# Designing a nanobody against Cas2

The target is Cas2, a CRISPR-associated endoribonuclease from Verrucomicrobiae.

Target sequence: MLYLITYDVPSTKAGDRRRARLAKHLEGLALRVQFSVFEMEAPPERLPGILANLEPLLDAKEDSLRIYPLCGACAGRAIHLGRKALYEHGPLLWW

Starting nanobody: QVQLQESGGGLVQAGGSLRLSCAASGRGFRIYAMGWFRQAPGKEREFVTAIDWFDGSTNYADSVKGRFTISRDNAKNTAYLQMNSLKPEDTAVYYCAGVVTLEDRGGELYLYWGQGTQVTVSS

The site combines a helical stretch of the target, from P44 to E55, with strand residues M1, Y3 and R66 to P69. Numbering is sequential along each chain, not an antibody scheme.

All structures, and all verdicts on binding, are computed rather than measured. Each mutant edits the template, the best nanobody so far, and is compared with it.

## 1. D52L+L109A

Problem: D52 in CDR2 touches target P44 and the like-charged E45. L109 in CDR3 contacts target Y3, I67 and P69, with a backbone hydrogen bond to I67. What does D52L+L109A do?

Solution: It ranks far worse, with no reliable pose. Alanine may leave the strand surface poorly covered, though either edit could be responsible.

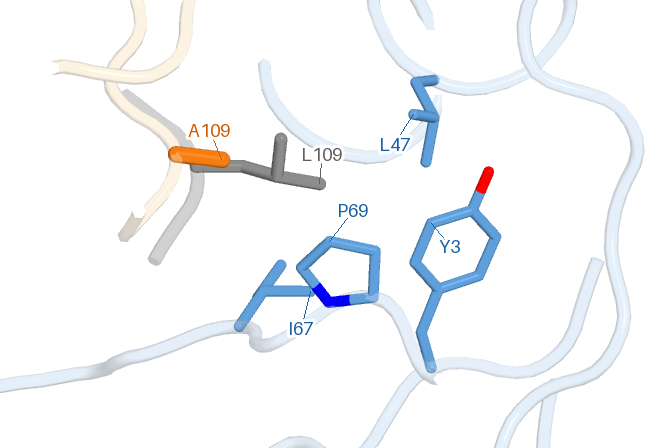
L109A overlaid on the template's pose near target Y3, L47, I67 and P69, with the old side chain gray, the new orange and target residues blue. These views use one predicted model apiece and draw its polar contacts as dashes; the discussion ignores those that don't recur across predictions.

## 2. A50P+L109F

Problem: A50 in CDR2 rests against target E45 and P48, and L109 against the strands. How does A50P+L109F fare?

Solution: Predicted binding is greatly reduced, and the pose is uncertain. Proline could distort the binder's strand, or phenylalanine may fit poorly.

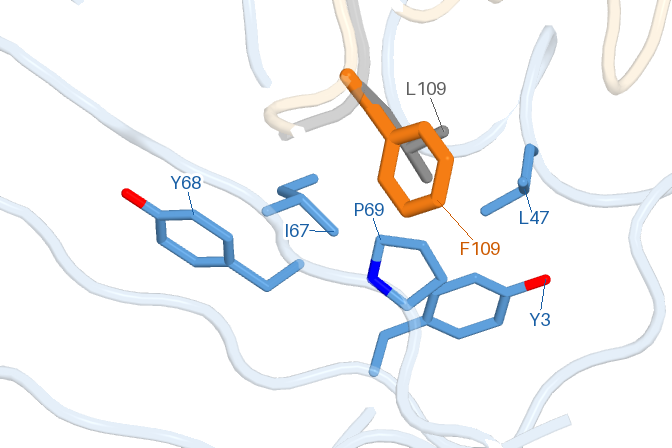
L109F overlaid on the template's pose near target Y3, I67 and P69.

## 3. A50N+G106F

Problem: A50 meets the target helix, while G106 in CDR3 grazes target Y68. What follows from A50N+G106F?

Solution: The mutant scores far below the template and has no dependable placement. Either larger residue may lack room.

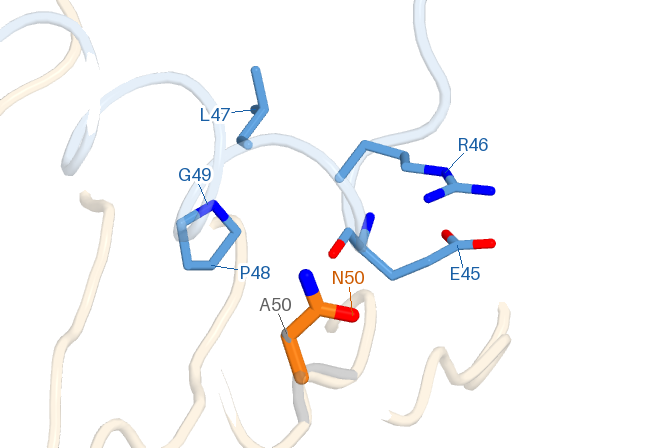
A50N overlaid on the template's pose near target E45 and P48.

## 4. Y110T

Problem: Y110 in CDR3 makes no lasting target contact. Does Y110T matter?

Solution: It ranks better and becomes the template. Threonine also stays off the target, but binder F54 gains target M1 and binder L111 gains target A52. The effect is probably indirect, perhaps through loop shape.

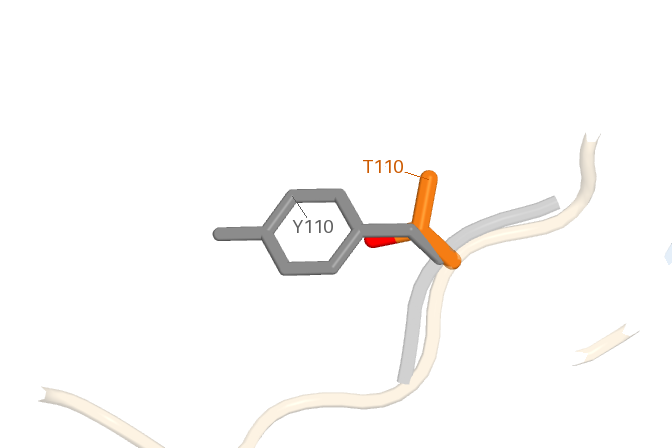
Y110T, with no target residue near enough to show.

## 5. S57R+N59Y

Problem: In CDR2, S57 brushes target E45 and N59 lies against it. What is expected of S57R+N59Y?

Solution: It is expected to hurt badly, and no convincing pose emerges. Arginine could in principle pair with glutamate, but the added bulk may crowd this edge.

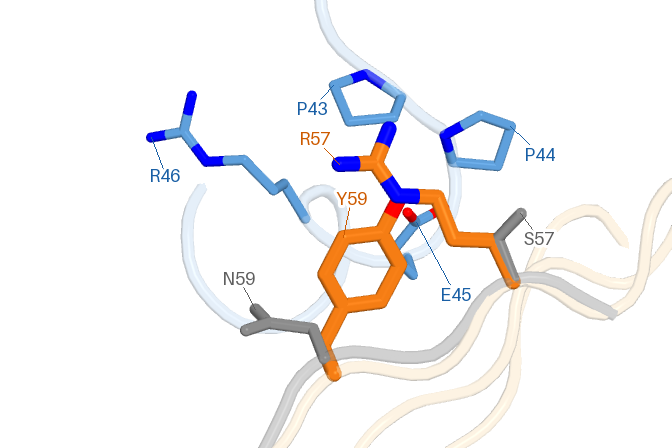
S57R+N59Y overlaid on the template's pose near target P44, E45 and R46.

## 6. T101V

Problem: T101 in CDR3 has no consistent target partner. What does T101V change?

Solution: Predicted binding is essentially unchanged, so the template stays. Binder Y32 gains target L47, but the similarly sized valine still finds no partner.

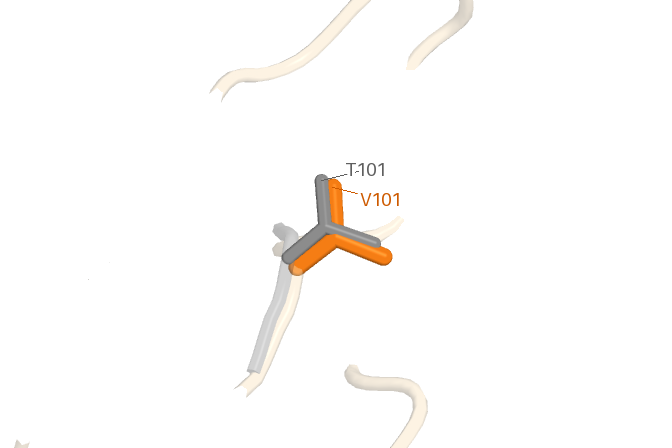
T101V, with no target residue within drawing range.

## 7. D52S+R105E

Problem: D52 touches target P44 and E45, whereas R105 in CDR3 makes no stable contact. Where does D52S+R105E rank?

Solution: It scores above the template and replaces it. Serine keeps both contacts, E105 stays clear, and binder Y32 gains target Y3 and L47. Relieving repulsion with E45 is a plausible reason, though the edits are not separated and binder D55 now approaches that glutamate.

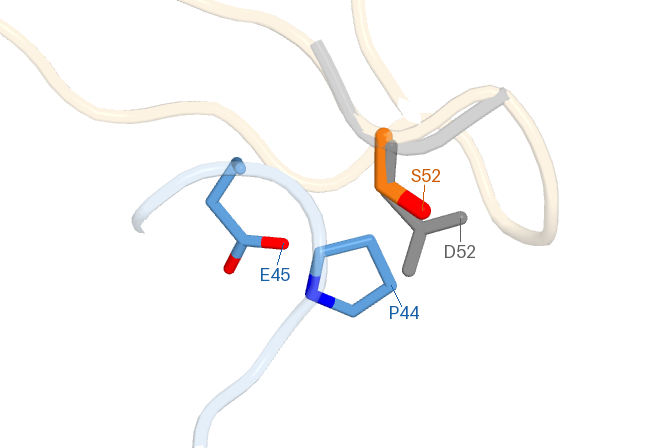
D52S beside target P44 and E45.

## 8. S52Y+V99F

Problem: S52 meets target P44 and E45, and V99 in CDR3 nestles against target L47, P48 and L51. What happens with S52Y+V99F?

Solution: The mutant ranks far worse and cannot be placed reliably. One or both rings probably overfill the space against the helix.

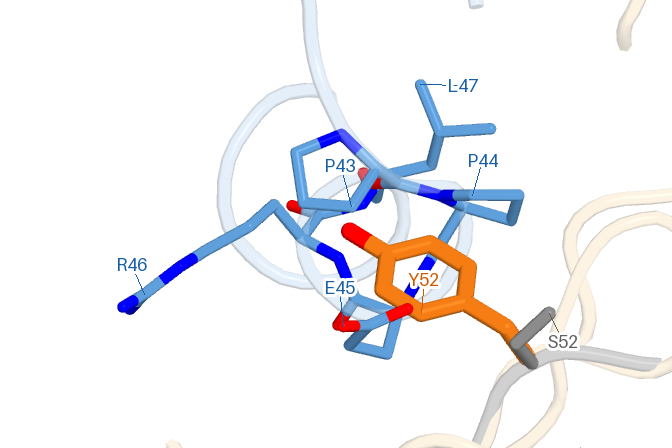
S52Y overlaid on the template's pose near target P44 and E45.

## 9. E108F+L111F

Problem: In CDR3, E108 forms a salt bridge with target R66 and touches Y68, while L111 contacts target L51, A52 and E55. How does E108F+L111F compare?

Solution: Predicted binding is improved, making this the template. F108 lies against target R66 and Y68, and F111 additionally reaches target P48. Broader aromatic packing seems to outweigh the lost salt bridge, though each edit's share is unknown.

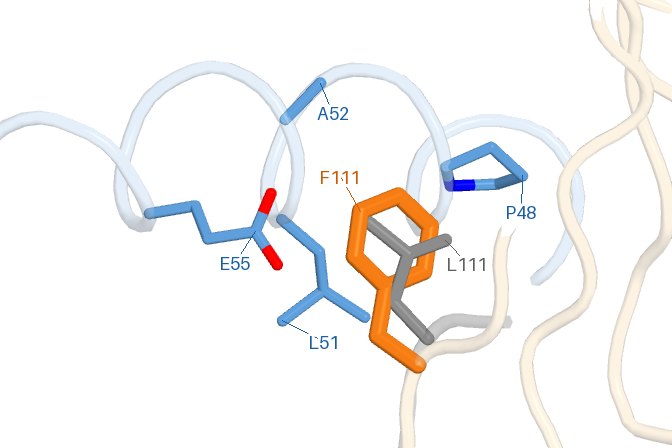
L111F against target P48, L51, A52 and E55.

## 10. S52E

Problem: S52 sits against target P44 and E45. What does S52E do?

Solution: This edit alone is expected to hurt greatly. Glutamate keeps both contacts, but binder F54 loses target M1 and P44, and binder A50 loses E45. A longer, negative side chain beside E45 probably unsettles CDR2, despite a new hydrogen bond from binder Y32 to target Y3.

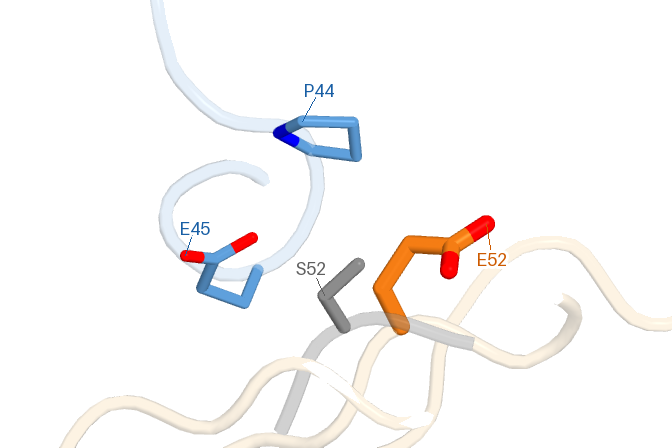
S52E beside target P44 and E45.

## 11. Y32L+S57L

Problem: Y32 in CDR1 spans target M1, Y3, L47 and P69, and S57 now contacts target E45. How does Y32L+S57L fare?

Solution: It ranks worse. Both leucines only skim the target, and binder F54 loses its contacts. Leucine may lack the ring's reach at 32, although S57L could contribute.

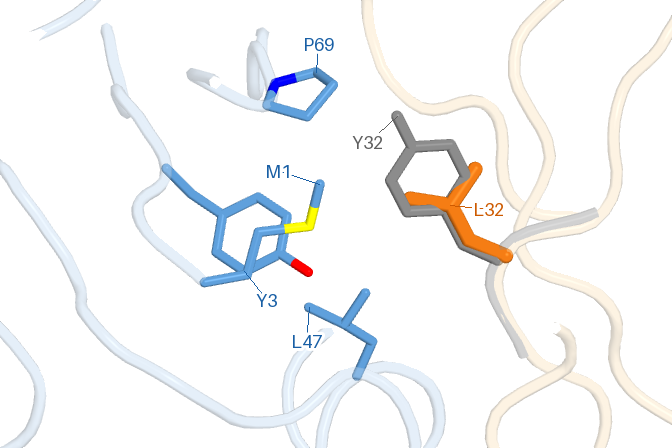
Y32L near target M1, Y3, L47 and P69.

## 12. G35K+L109H

Problem: G35 in CDR1 grazes target P48, and L109 contacts target Y3, L47, I67 and P69. What follows from G35K+L109H?

Solution: Predicted binding falls sharply, with no trustworthy pose. Lysine may bury a charge in a tight space, and histidine may suit the nonpolar patch poorly.

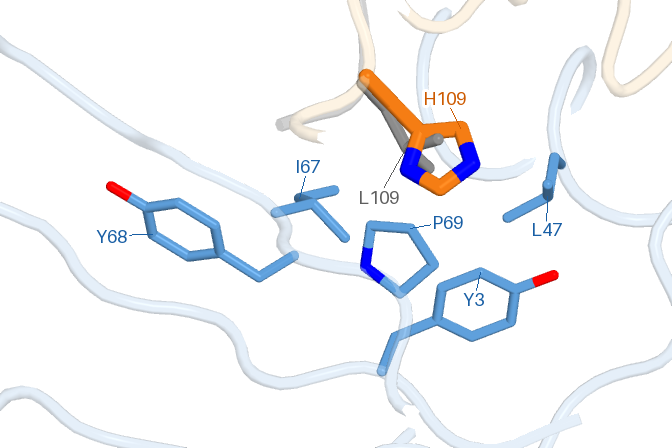
L109H overlaid on the template's pose near target Y3, L47, I67 and P69.

## 13. A33E+L109P

Problem: A33 in CDR1 touches target P48, and L109 hydrogen-bonds through its backbone to target I67. What is expected of A33E+L109P?

Solution: It scores far below the template, its pose unresolved. Glutamate could crowd the helix, and proline could disrupt the backbone pairing.

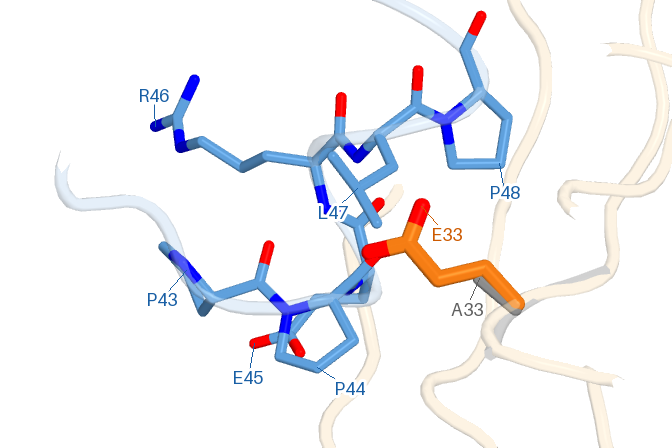
A33E overlaid on the template's pose near target P44, E45 and P48.

## 14. F54D+S57N

Problem: F54 in CDR2 covers target M1 and P44, and S57 meets target E45. What does F54D+S57N change?

Solution: It ranks about level and is not adopted. D54 leaves the target, N57 only brushes E45, and binder L109 loses some packing. Gains elsewhere, including a hydrogen bond between binder Y32 and target Y3, may compensate.

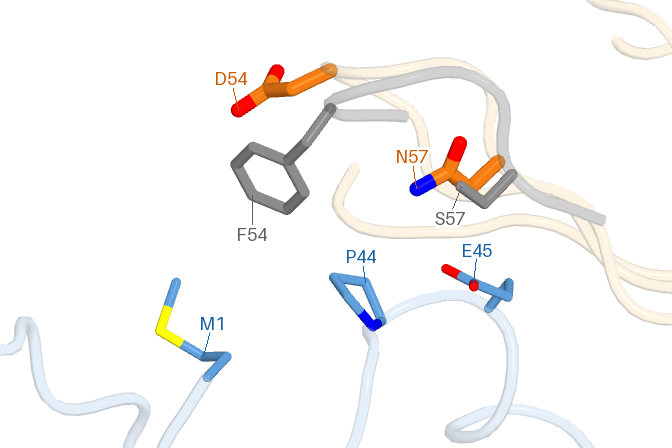
F54D+S57N near target M1, P44 and E45.

## 15. V99G+F111L

Problem: V99 contacts target L47, P48 and L51, while F111 covers target P48, L51, A52 and E55. Where does V99G+F111L rank?

Solution: It ranks far worse. G99 merely grazes L51, L111 loses E55, and binder framework residue W113 loses both target A52 and its hydrogen bond to E55. The smaller residues probably leave the helix underpacked.

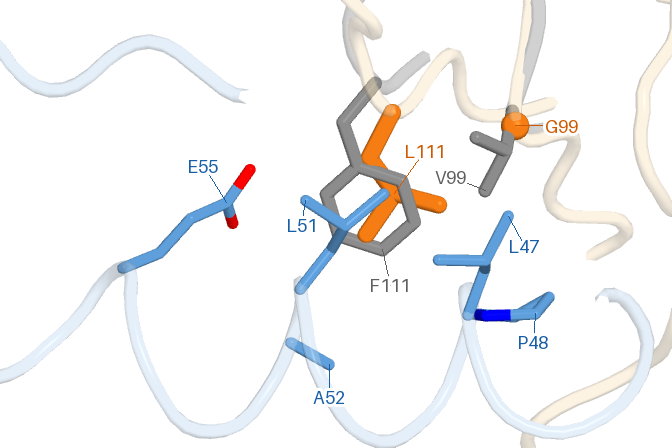
V99G+F111L near target L47, P48, L51, A52 and E55.

## 16. S52P+S57R

Problem: Both serines touch target E45, and S52 also meets target P44. What happens with S52P+S57R?

Solution: Predicted binding is much reduced. P52 loses P44, and R57 touches E45 without forming a salt bridge. Binder A50, F54 and L109 also shed contacts, suggesting that a reshaped CDR2 shifts the fit.

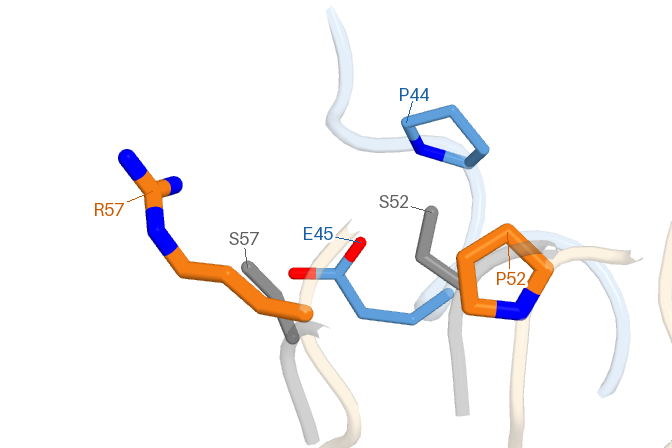
S52P+S57R beside target P44 and E45.

## 17. I51H+F108I

Problem: I51 in CDR2 skims target E45, and F108 rests on target R66 and Y68. How does I51H+F108I compare?

Solution: The pair is expected to hurt greatly. I108 keeps both partners, H51 has none, and binder Y32, A50 and L109 lose some contacts. Histidine may disturb the nanobody's core, or the ring at 108 may be missed.

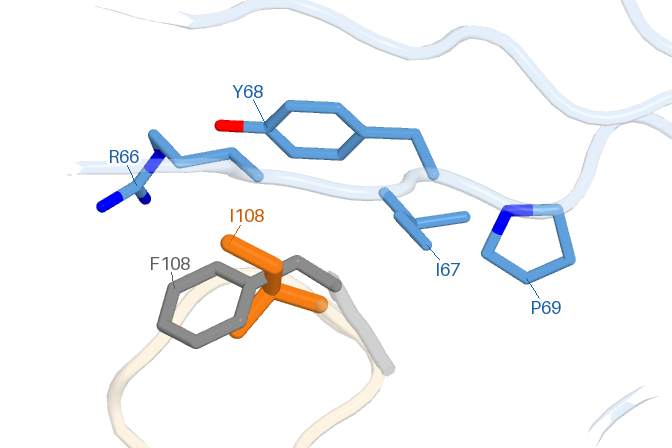
F108I against target R66 and Y68.

## 18. F54W+G106W

Problem: F54 touches target M1 and P44, while G106 grazes target Y68. What does F54W+G106W do?

Solution: It scores below the template. W54 keeps only P44, W106 still just grazes Y68, and binder S52 and L109 lose some packing. The larger rings may displace the loops.

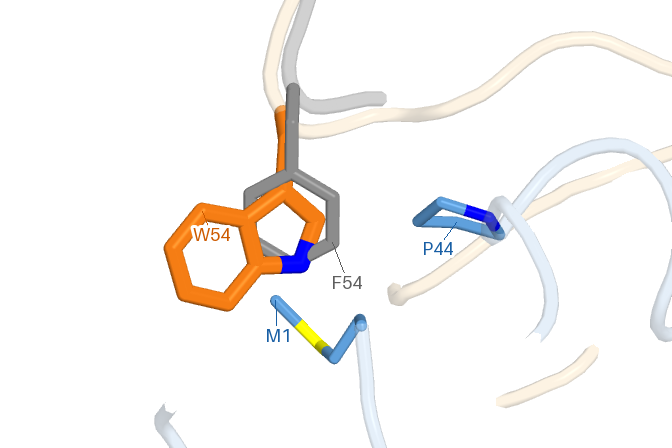
F54W near target M1 and P44.

## 19. G107A

Problem: G107 in CDR3 lightly touches target Y68 and P69. Does G107A matter?

Solution: Predicted binding is about unchanged, and the template stays. Alanine settles against Y68, apparently too small a gain to count.

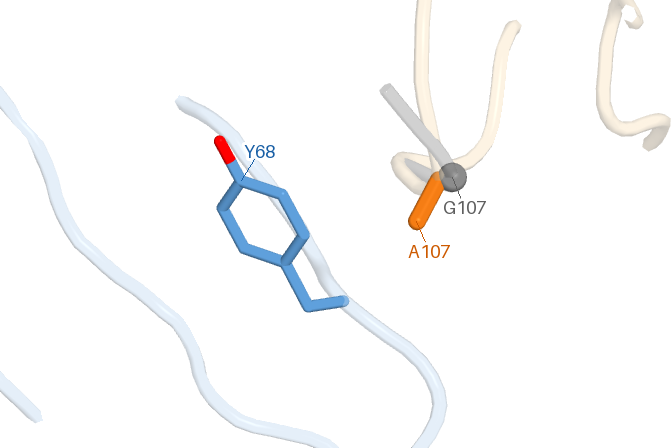
G107A beside target Y68.

## The final design

The best design is mutant 9, carrying D52S+R105E+E108F+Y110T+L111F. It ranks far better than the start, and its interface is predicted with confidence.

Final nanobody: QVQLQESGGGLVQAGGSLRLSCAASGRGFRIYAMGWFRQAPGKEREFVTAISWFDGSTNYADSVKGRFTISRDNAKNTAYLQMNSLKPEDTAVYYCAGVVTLEDEGGFLTFYWGQGTQVTVSS

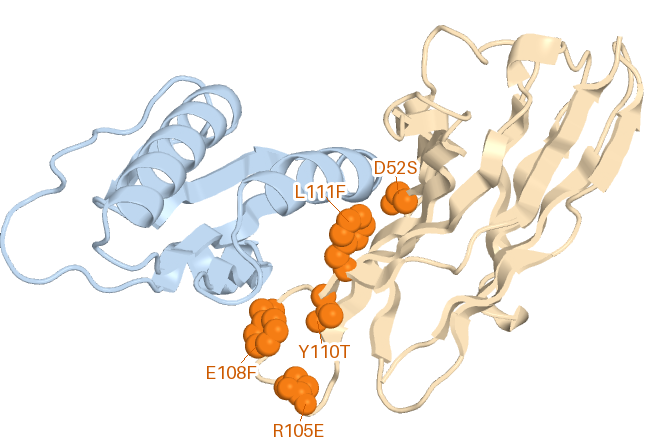
The final complex, with the target pale blue, the binder pale orange and changed side chains as orange spheres.

## What this target wants

The predictions favor nonpolar coverage of the target helix around L47, P48, L51 and A52. Binder V99 and F111 supply it, supported by small A33 and A50 and by framework F37 and W113, the last hydrogen-bonding to target E55.

On the strands, they favor binder Y32 across target M1, Y3 and P69, F108 over target R66 and Y68, and leucine at 109, backbone-paired with target I67. Every mutant replacing L109 ranks far worse, although each carries another edit.

Beside target P44 and E45, they favor a small, uncharged residue at binder 52. Threonine is preferred to tyrosine at 110 despite making no steady contact, while F54 appears replaceable.

The predictions argue most directly against glutamate at 52. Paired edits also caution against bulk or charge at 33, 35 and 57, proline at 50, 52 or 109, and either glycine or phenylalanine at 99.